# Design review: a minibinder against a YruB-family glutaredoxin-like protein

A methionine in a surface loop was the most distinctive residue of the site on this target, a bacterial glutaredoxin-like protein of the YruB family.

Target sequence: MMQVKVFSTKTCPWCVKAKDYLKSLNVSYEDVDVSANREAAMEMVRATKQMGVPVIQIGEKYIVGFDQGAIEKSLREAGII

Starting minibinder, 73 residues: DPEELLERFLERFREASPEKRRAVLERVARREGLGFGFYEDYDEDELLEMVREAFSSYDEAFLRFAYRAVQRQ

Predicted complex (target, then binder):
């Protein structure tokens, strides 16, 4: 069951860092390219009220930007790590 | 008045060239410390809907920043 989704673009350096961090924790995630998926982009904007990337969705929470502390905390709360 | 600023921004944003629209949105994302999604292939109505939704939660100071960015030549 997918519990982690990363809204990103291919050329975004902070998106790369966020994905690398999740990989370093052995966390599976769905990579969603918002430049190629209009429905996902609107979902992100409606949920976060902004258009920037990355956005890391963990369960029902959305974390805007590569906030490593917030991501780690949310992963622990969700039991993923 | 944040609501008035948003409407004035959207009027100028709608009048702006695609290149100007991209530059403004990149500048807004950068100010928040974020990367910019590429929205150039979106139809104009989709883009305006996204921008209205995204900017509706911004405070007056941020909306003034966005408005200045879209007014620049």
């Amino acid at each position: 069951m997918m519990q982690v989704k990363v809204f990103s673009t291919k050329t975004c350096p902070w998106c790369v860092k966020a994905k690398d961090y999740l990989k370093s924790l052995n966390v599976s995630y769905e990579d969603v390219d918002v430049s190629a998926n209009r429905e996902a982009a609107m979902e992100m904007v409606r949920a976060t009220k902004q258009m920037g990337v990355p956005v890391i969705q963990i369960g029902e929470k959305y974390i805007v930007g590569f906030d490593q502390g917030a991501i780690e905390k949310s992963l622990r709360e969700a039991g993923i790590i | 008045d944040p609501e008035e600023l948003l409407e004035r921004f959207l009027e100028r944003f709608r009048e702006a060239s695609p290149e100007k629209r991209r530059a403004v949105l990149e500048r807004v994302a950068r100010r928040e410390g974020l990367g910019f999604g590429f929205y150039e292939d979106y139809d104009e109505d989709e883009l305006l809907e996204m921008v209205r939704e995204a900017f509706s939660s911004y405070d007056e100071a941020f909306l003034r920043f966005a408005y200045r960015a879209v007014q620049r030549q």

The starting binder surrounded that methionine, Met51, with its second helix, its third helix and the loop between them. The loop also paired with the backbone of target Val53, while the third helix lay along the target helix carrying Arg38, Met42 and Arg46.

All structures and binding outcomes here were predicted by computation, and none came from an assay. Each variant was made from and compared with the parent sequence, the best design up to that point.

## Around target Met51 and Val53

With phenylalanine in place of binder Leu25 and methionine in place of Phe38, interaction with the target was predicted to be disfavoured. Leu25, in the second helix, had rested against target Met51, while Phe38 in the loop only grazed target Ser35. The variant could not be placed reliably, so crowding of Met51 by the larger ring was only a possible cause.

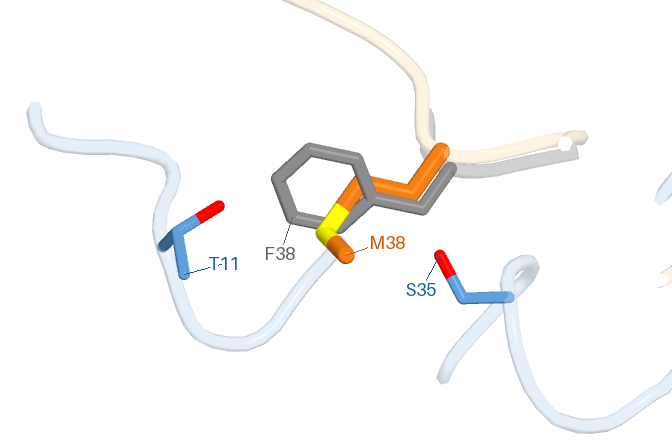
Methionine (orange) in place of binder Phe38 (gray), with target Thr11 and Ser35 (blue). Only one of the repeated predictions is pictured each time, with dashes for its possible hydrogen bonds; the text goes by what most predictions agree on, which may be fewer bonds.

Valine in place of binder Gly35, with tyrosine in place of Leu47, appeared to impair modelled binding. Gly35 had made the backbone hydrogen bond to target Val53, and Leu47, in the third helix, lay at the fringe of target Met51. No dependable complex emerged. A branched valine may have strained the loop, or the tyrosine may have lacked room.

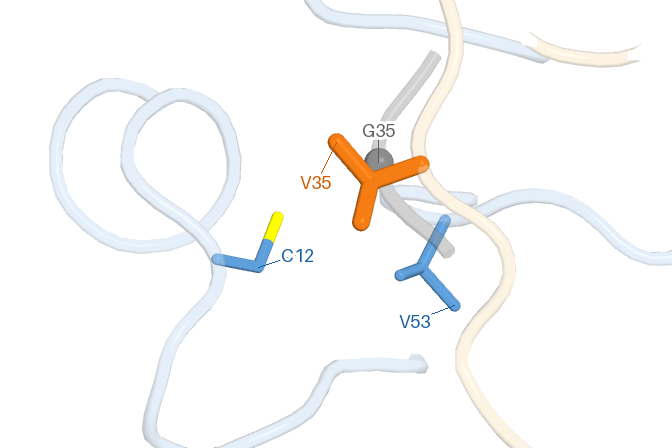
Valine in place of binder Gly35, with target Cys12 and Val53.

With tyrosine in place of Leu25 and aspartate in place of Glu49, the binder was expected to hold the target more loosely than the parent sequence did. Glu49, in the third helix, had lain against target Met42 and formed a salt bridge with Arg46. Aspartate offered the same charge with less reach, and tyrosine added polar bulk near target Met51. Either could have mattered, but the variant's position was uncertain.

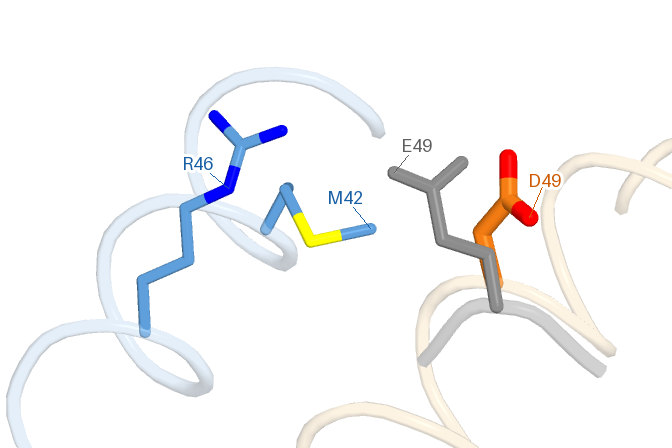
Aspartate in place of binder Glu49, with target Met42 and Arg46.

Following swaps that put leucine in place of binder Phe36 and lysine in place of Tyr39, predicted binding was reduced. Within the loop, Phe36 had only brushed target Thr9 and Val53, whereas Tyr39 both covered target Met51 and hydrogen-bonded to its backbone. A flexible, charged lysine seemed ill suited to that double role, although there was no trustworthy structure to confirm it.

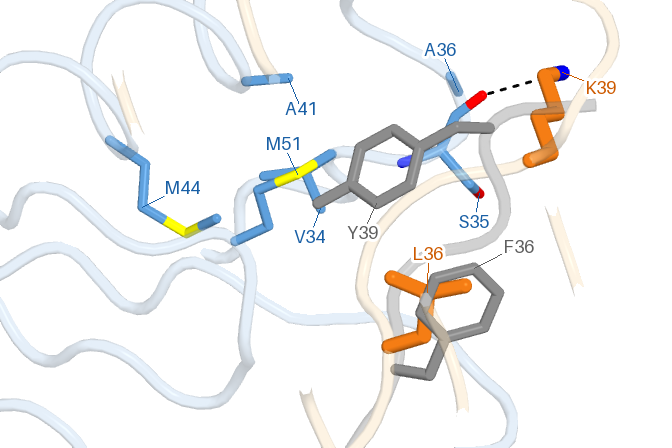
Lysine in place of binder Tyr39 and leucine in place of Phe36, with target Val34, Met44 and Met51.

When proline in place of binder Gly35 and phenylalanine in place of Tyr39 were modelled, the complex was destabilized. Its geometry was unresolved, but each swap removed a hydrogen-bond donor. Proline had no backbone NH to offer target Val53, and phenylalanine had no hydroxyl for the backbone of target Met51. Either loss might have explained the result.

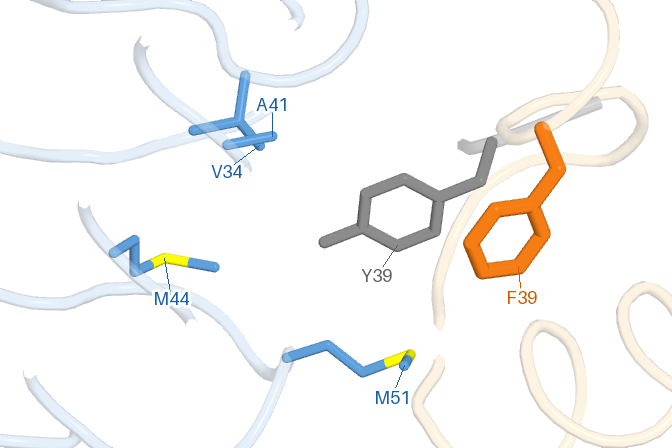
Phenylalanine in place of binder Tyr39, with target Val34, Ala41, Met44 and Met51.

## The target helix and its neighbouring loops

With glycine in place of binder Asp41 and leucine in place of Met50, predicted interaction with the target was essentially unaffected. Asp41, in the loop, had made no lasting contact, while the glycine backbone hydrogen-bonded to target Arg38. In the third helix, leucine kept the methionine's contacts with target Ala41 and Met42 but traded Met51 for Val45, one nonpolar partner for another. Neither swap was kept, and the starting design remained the parent sequence.

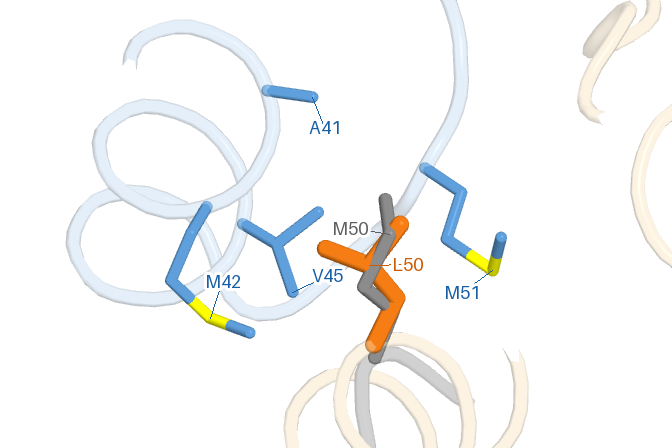
Leucine in place of binder Met50, with target Ala41, Met42, Val45 and Met51.

Phenylalanine in place of binder Leu25, with asparagine in place of Gly35, appeared to weaken computed binding. The model left open what became of the contacts with target Met51 and Val53. Every variant with an aromatic ring at binder position 25 had fared worse, which suggested limited space there, though each carried a second swap.

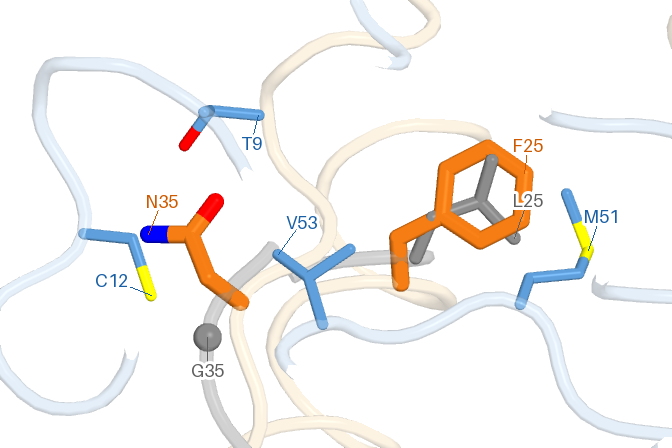
Asparagine in place of binder Gly35 and phenylalanine in place of Leu25, with target Thr9, Cys12, Met51 and Val53.

With threonine in place of Phe38 and phenylalanine in place of Ala54, the binder was predicted to grip less tightly than the parent sequence. Ala54, in the third helix, had fitted against target Gln50 and Met51. A ring probably overfilled a space suited to a methyl group, but no clear binding mode emerged, and the loop swap may have contributed.

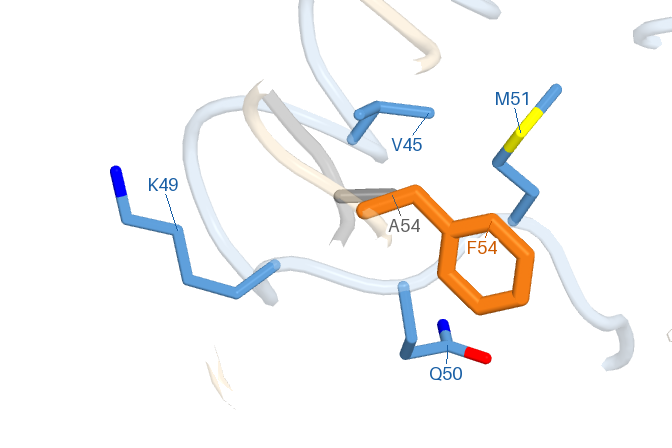
Phenylalanine in place of binder Ala54, with target Val45, Lys49, Gln50 and Met51.

Following the introduction of tyrosine in place of both Leu34 and Leu47 of the binder, computed binding was reduced. Leu34, in the loop, had nestled against target Gly52 and Val64, a surface that plausibly preferred a compact aliphatic group. The variant had no reliable placement, and Tyr47 had also appeared in an earlier weaker variant, so the cause stayed open.

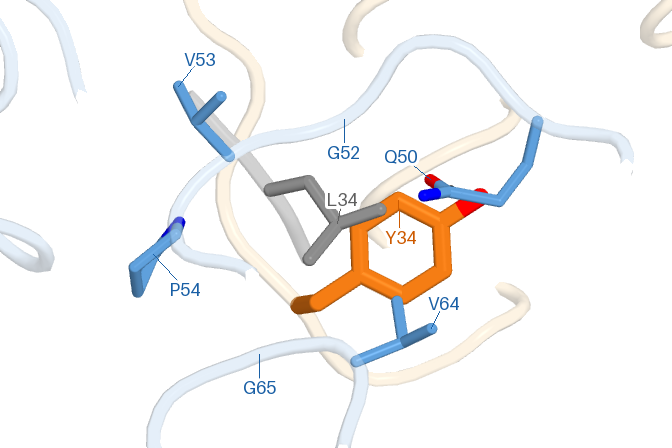
Tyrosine in place of binder Leu34, with target Gln50, Gly52, Val53 and Val64.

When aspartate in place of binder Leu25 and arginine in place of Glu46 were modelled, the complex lost stability. Glu46, in the third helix, had formed a salt bridge with target Arg38, so reversing its charge probably brought repulsion. Aspartate meanwhile put a charge where target Met51 had met a nonpolar side chain. The structure was too uncertain to test either idea.

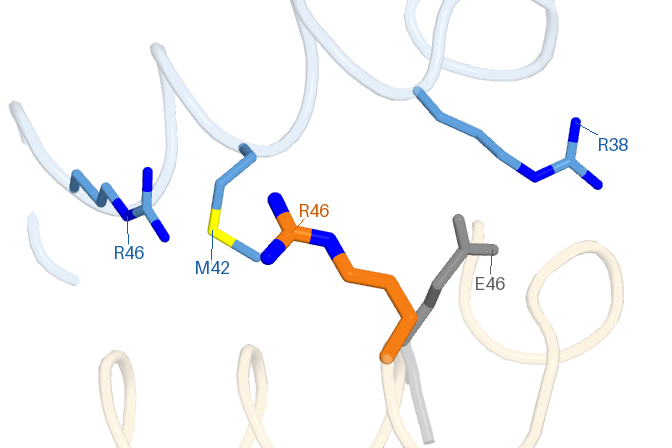
Arginine in place of binder Glu46, overlaid on the parent sequence's pose, with target Arg38, Met42 and Arg46.

With leucine in place of binder Met50 and asparagine in place of Tyr58, interaction with the target was predicted to be favoured. Leu50 again lay on target Ala41, Met42 and Val45. Just past the third helix, Tyr58 had skimmed target Lys49 and Gln50, and asparagine skimmed only Lys49. Leu50 had brought no gain when paired with Gly41, and the contacts did not explain the difference. Both swaps entered the parent sequence.

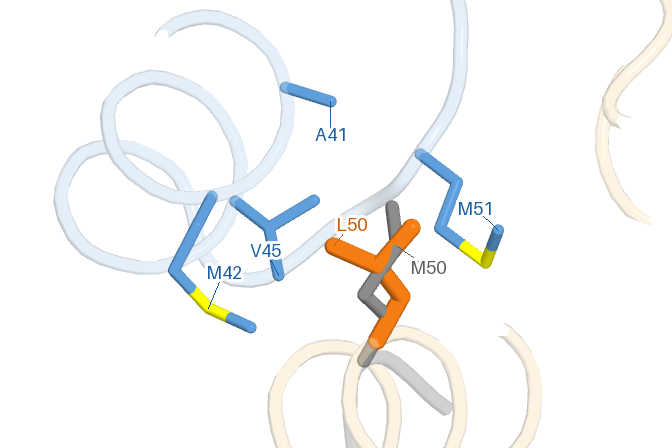
Leucine in place of binder Met50, beside target Ala41, Met42, Val45 and Met51.

## The binder loop and its flanking helices

Alanine in place of binder Arg14, with tyrosine in place of Phe36, appeared to impair predicted binding severely. Arg14, in the first helix, had no persistent target contact, and Phe36 only brushed target Thr9, Met51 and Val53. The variant could not be positioned with confidence, and those sparse contacts did not account for the loss. An effect on the binder's own fold was possible.

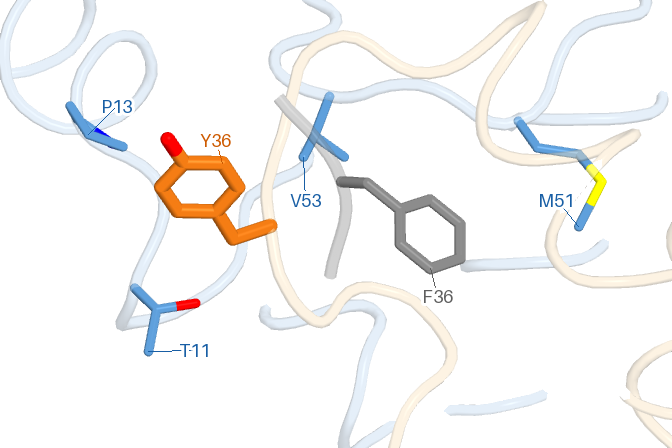
Tyrosine in place of binder Phe36, with target Thr11, Pro13, Met51 and Val53.

With glutamate in place of Gly35 and glycine in place of Phe38, the binder was expected to hold the target more tightly than the parent sequence did. Glu35 kept the backbone bond to target Val53 and added packing against Cys12, Trp14 and Val53, presumably through its methylene groups. Gly38, like the phenylalanine, hardly met target Ser35.

Elsewhere, binder Leu50 and Ser57 gained contact with target Met51 and Lys49 respectively, while binder Tyr42 lost its packing against target Ala41 and a hydrogen bond to the Asn37 backbone. The gain could have come from wider coverage or a more pliable loop, and both swaps were carried forward.

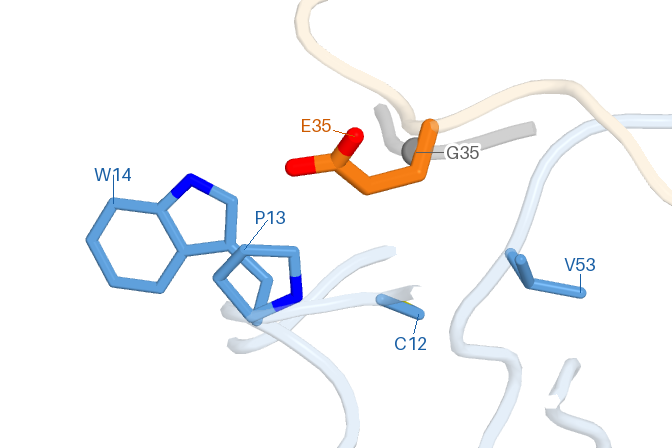
Glutamate in place of binder Gly35, with target Cys12, Pro13, Trp14 and Val53.

Following swaps that put tyrosine in place of binder Phe36 and alanine in place of Gly37, predicted binding was enhanced. Gly37 had only grazed target Thr9, whereas alanine settled against Val53. Phe36 had by then been resting on target Met51, but tyrosine merely skirted Thr9 and Val53. Binder Glu32 reached target Gln50 as binder Ala54 left it, binder Leu34 met target Val53, and binder Tyr42 regained its bond to target Asn37.

Closer nonpolar packing around Val53 was a plausible cause, and both swaps were kept. Tyr36 was evidently tolerated here, so its earlier poor showing may have reflected Ala14 or the different loop around it.

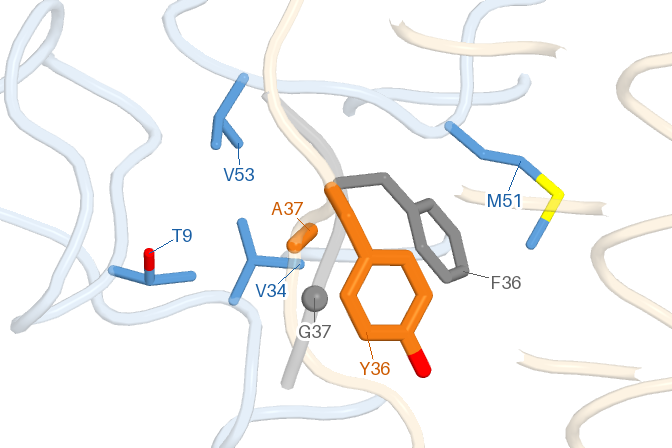
Alanine in place of binder Gly37 and tyrosine in place of Phe36, with target Thr9, Val34, Met51 and Val53.

When leucine in place of binder Glu32 and glutamine in place of Tyr42 were modelled, the complex was greatly destabilized. Glu32, in the second helix, had leaned on target Gln50. Tyr42, in the loop, had lain across target Ser35, Arg38 and Ala41 while hydrogen-bonding to the backbones of Val34 and Asn37. Losing that ring and hydroxyl seemed the likelier cause, though no credible arrangement was found for the variant.

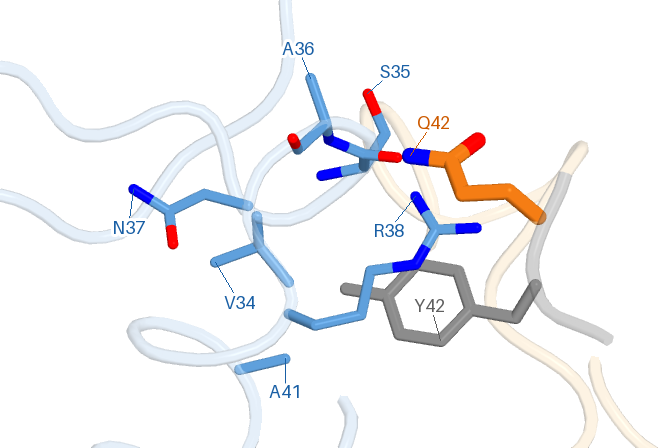
Glutamine in place of binder Tyr42, overlaid on the parent sequence's pose, with target Val34, Ser35, Asn37, Arg38 and Ala41.

Histidine in place of binder Glu35, with tryptophan in place of Glu49, appeared to impair computed binding. Histidine retained the backbone bond and the contacts with target Cys12 and Val53, but lost Trp14. Tryptophan kept target Met42 and added Arg46, while removing a negative charge near that arginine. Binder Ala54 replaced Glu32 against target Gln50, binder Asn58 bonded to the backbone of target Lys49, and binder Glu53 left target Met42. The new contacts apparently did not make up for the losses.

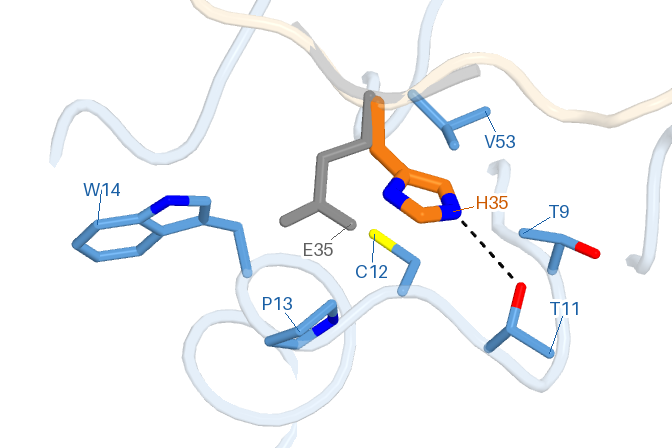
Histidine in place of binder Glu35, with target Cys12, Trp14 and Val53.

With serine in place of Gly38 and isoleucine in place of Tyr39, the binder was predicted to hold on far more loosely than the parent sequence. Serine stayed at the margin of target Ser35. Isoleucine still touched target Met51 but lost the tyrosine's hydrogen bond to its backbone.

The loop seemed to shift. Binder Tyr36 met target Met51, and binder Ala37 and Tyr42 bonded to the backbones of target Met51 and Arg38 respectively. Meanwhile binder Glu32 and Leu34 left target Gln50, and Leu34 also left Val53. The missing tyrosine or the loss of glycine's flexibility could have been responsible, and neither swap was kept.

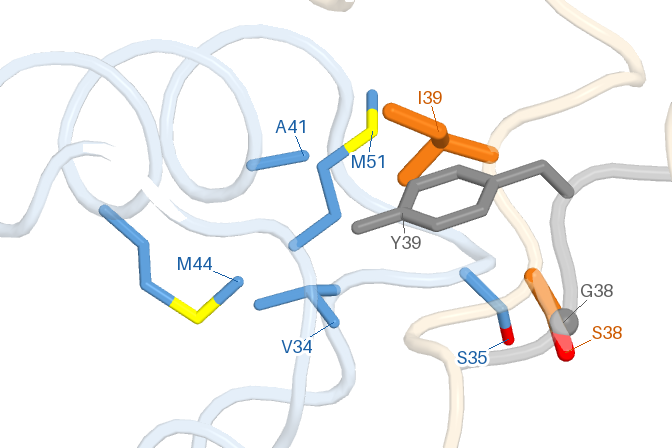
Isoleucine in place of binder Tyr39 and serine in place of Gly38, with target Val34, Ser35, Met44 and Met51.

## The whole interface

The best design carried Glu35, Tyr36, Ala37, Gly38, Leu50 and Asn58. It was predicted to bind far better than the starting design, and its interface was modelled with confidence.

Final sequence: DPEELLERFLERFREASPEKRRAVLERVARREGLEYAGYEDYDEDELLELVREAFSSNDEAFLRFAYRAVQRQ

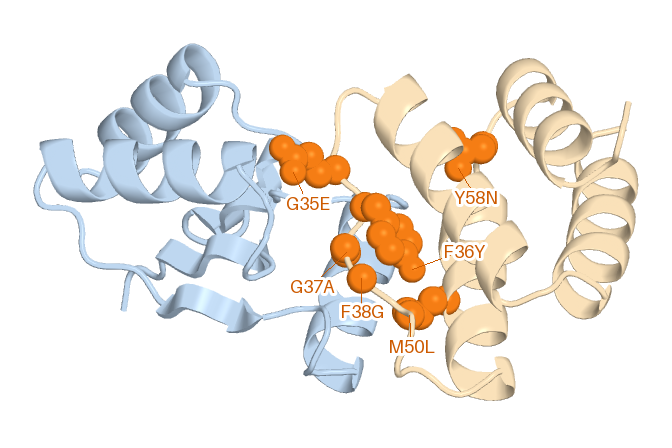
The final complex, with the target pale blue, the binder pale orange and side chains that differ from the start as orange spheres.

Because swaps came in pairs, preferences at single positions remained inferences. Around target Met51, the predictions favoured compact nonpolar side chains at binder Leu25, Val51 and Ala54. They also favoured tyrosines at binder positions 39 and 42, each combining ring packing with hydrogen bonding to the target backbone.

At target Val53, the preferred binder loop offered a backbone bond from position 35, a glutamate there reaching target Cys12 and Trp14, aliphatic packing from Leu34 and Ala37, and a glycine at position 38. Along the target helix, binder Leu50 covered the nonpolar patch, flanked by Glu46 and Glu53 in salt bridges with target Arg38 and Lys49.

The predictions argued against aromatic or charged residues at binder position 25, large rings at 34, 47, 49 or 54, proline at 35, a positive charge facing target Arg38, and giving up either hydrogen-bonding tyrosine.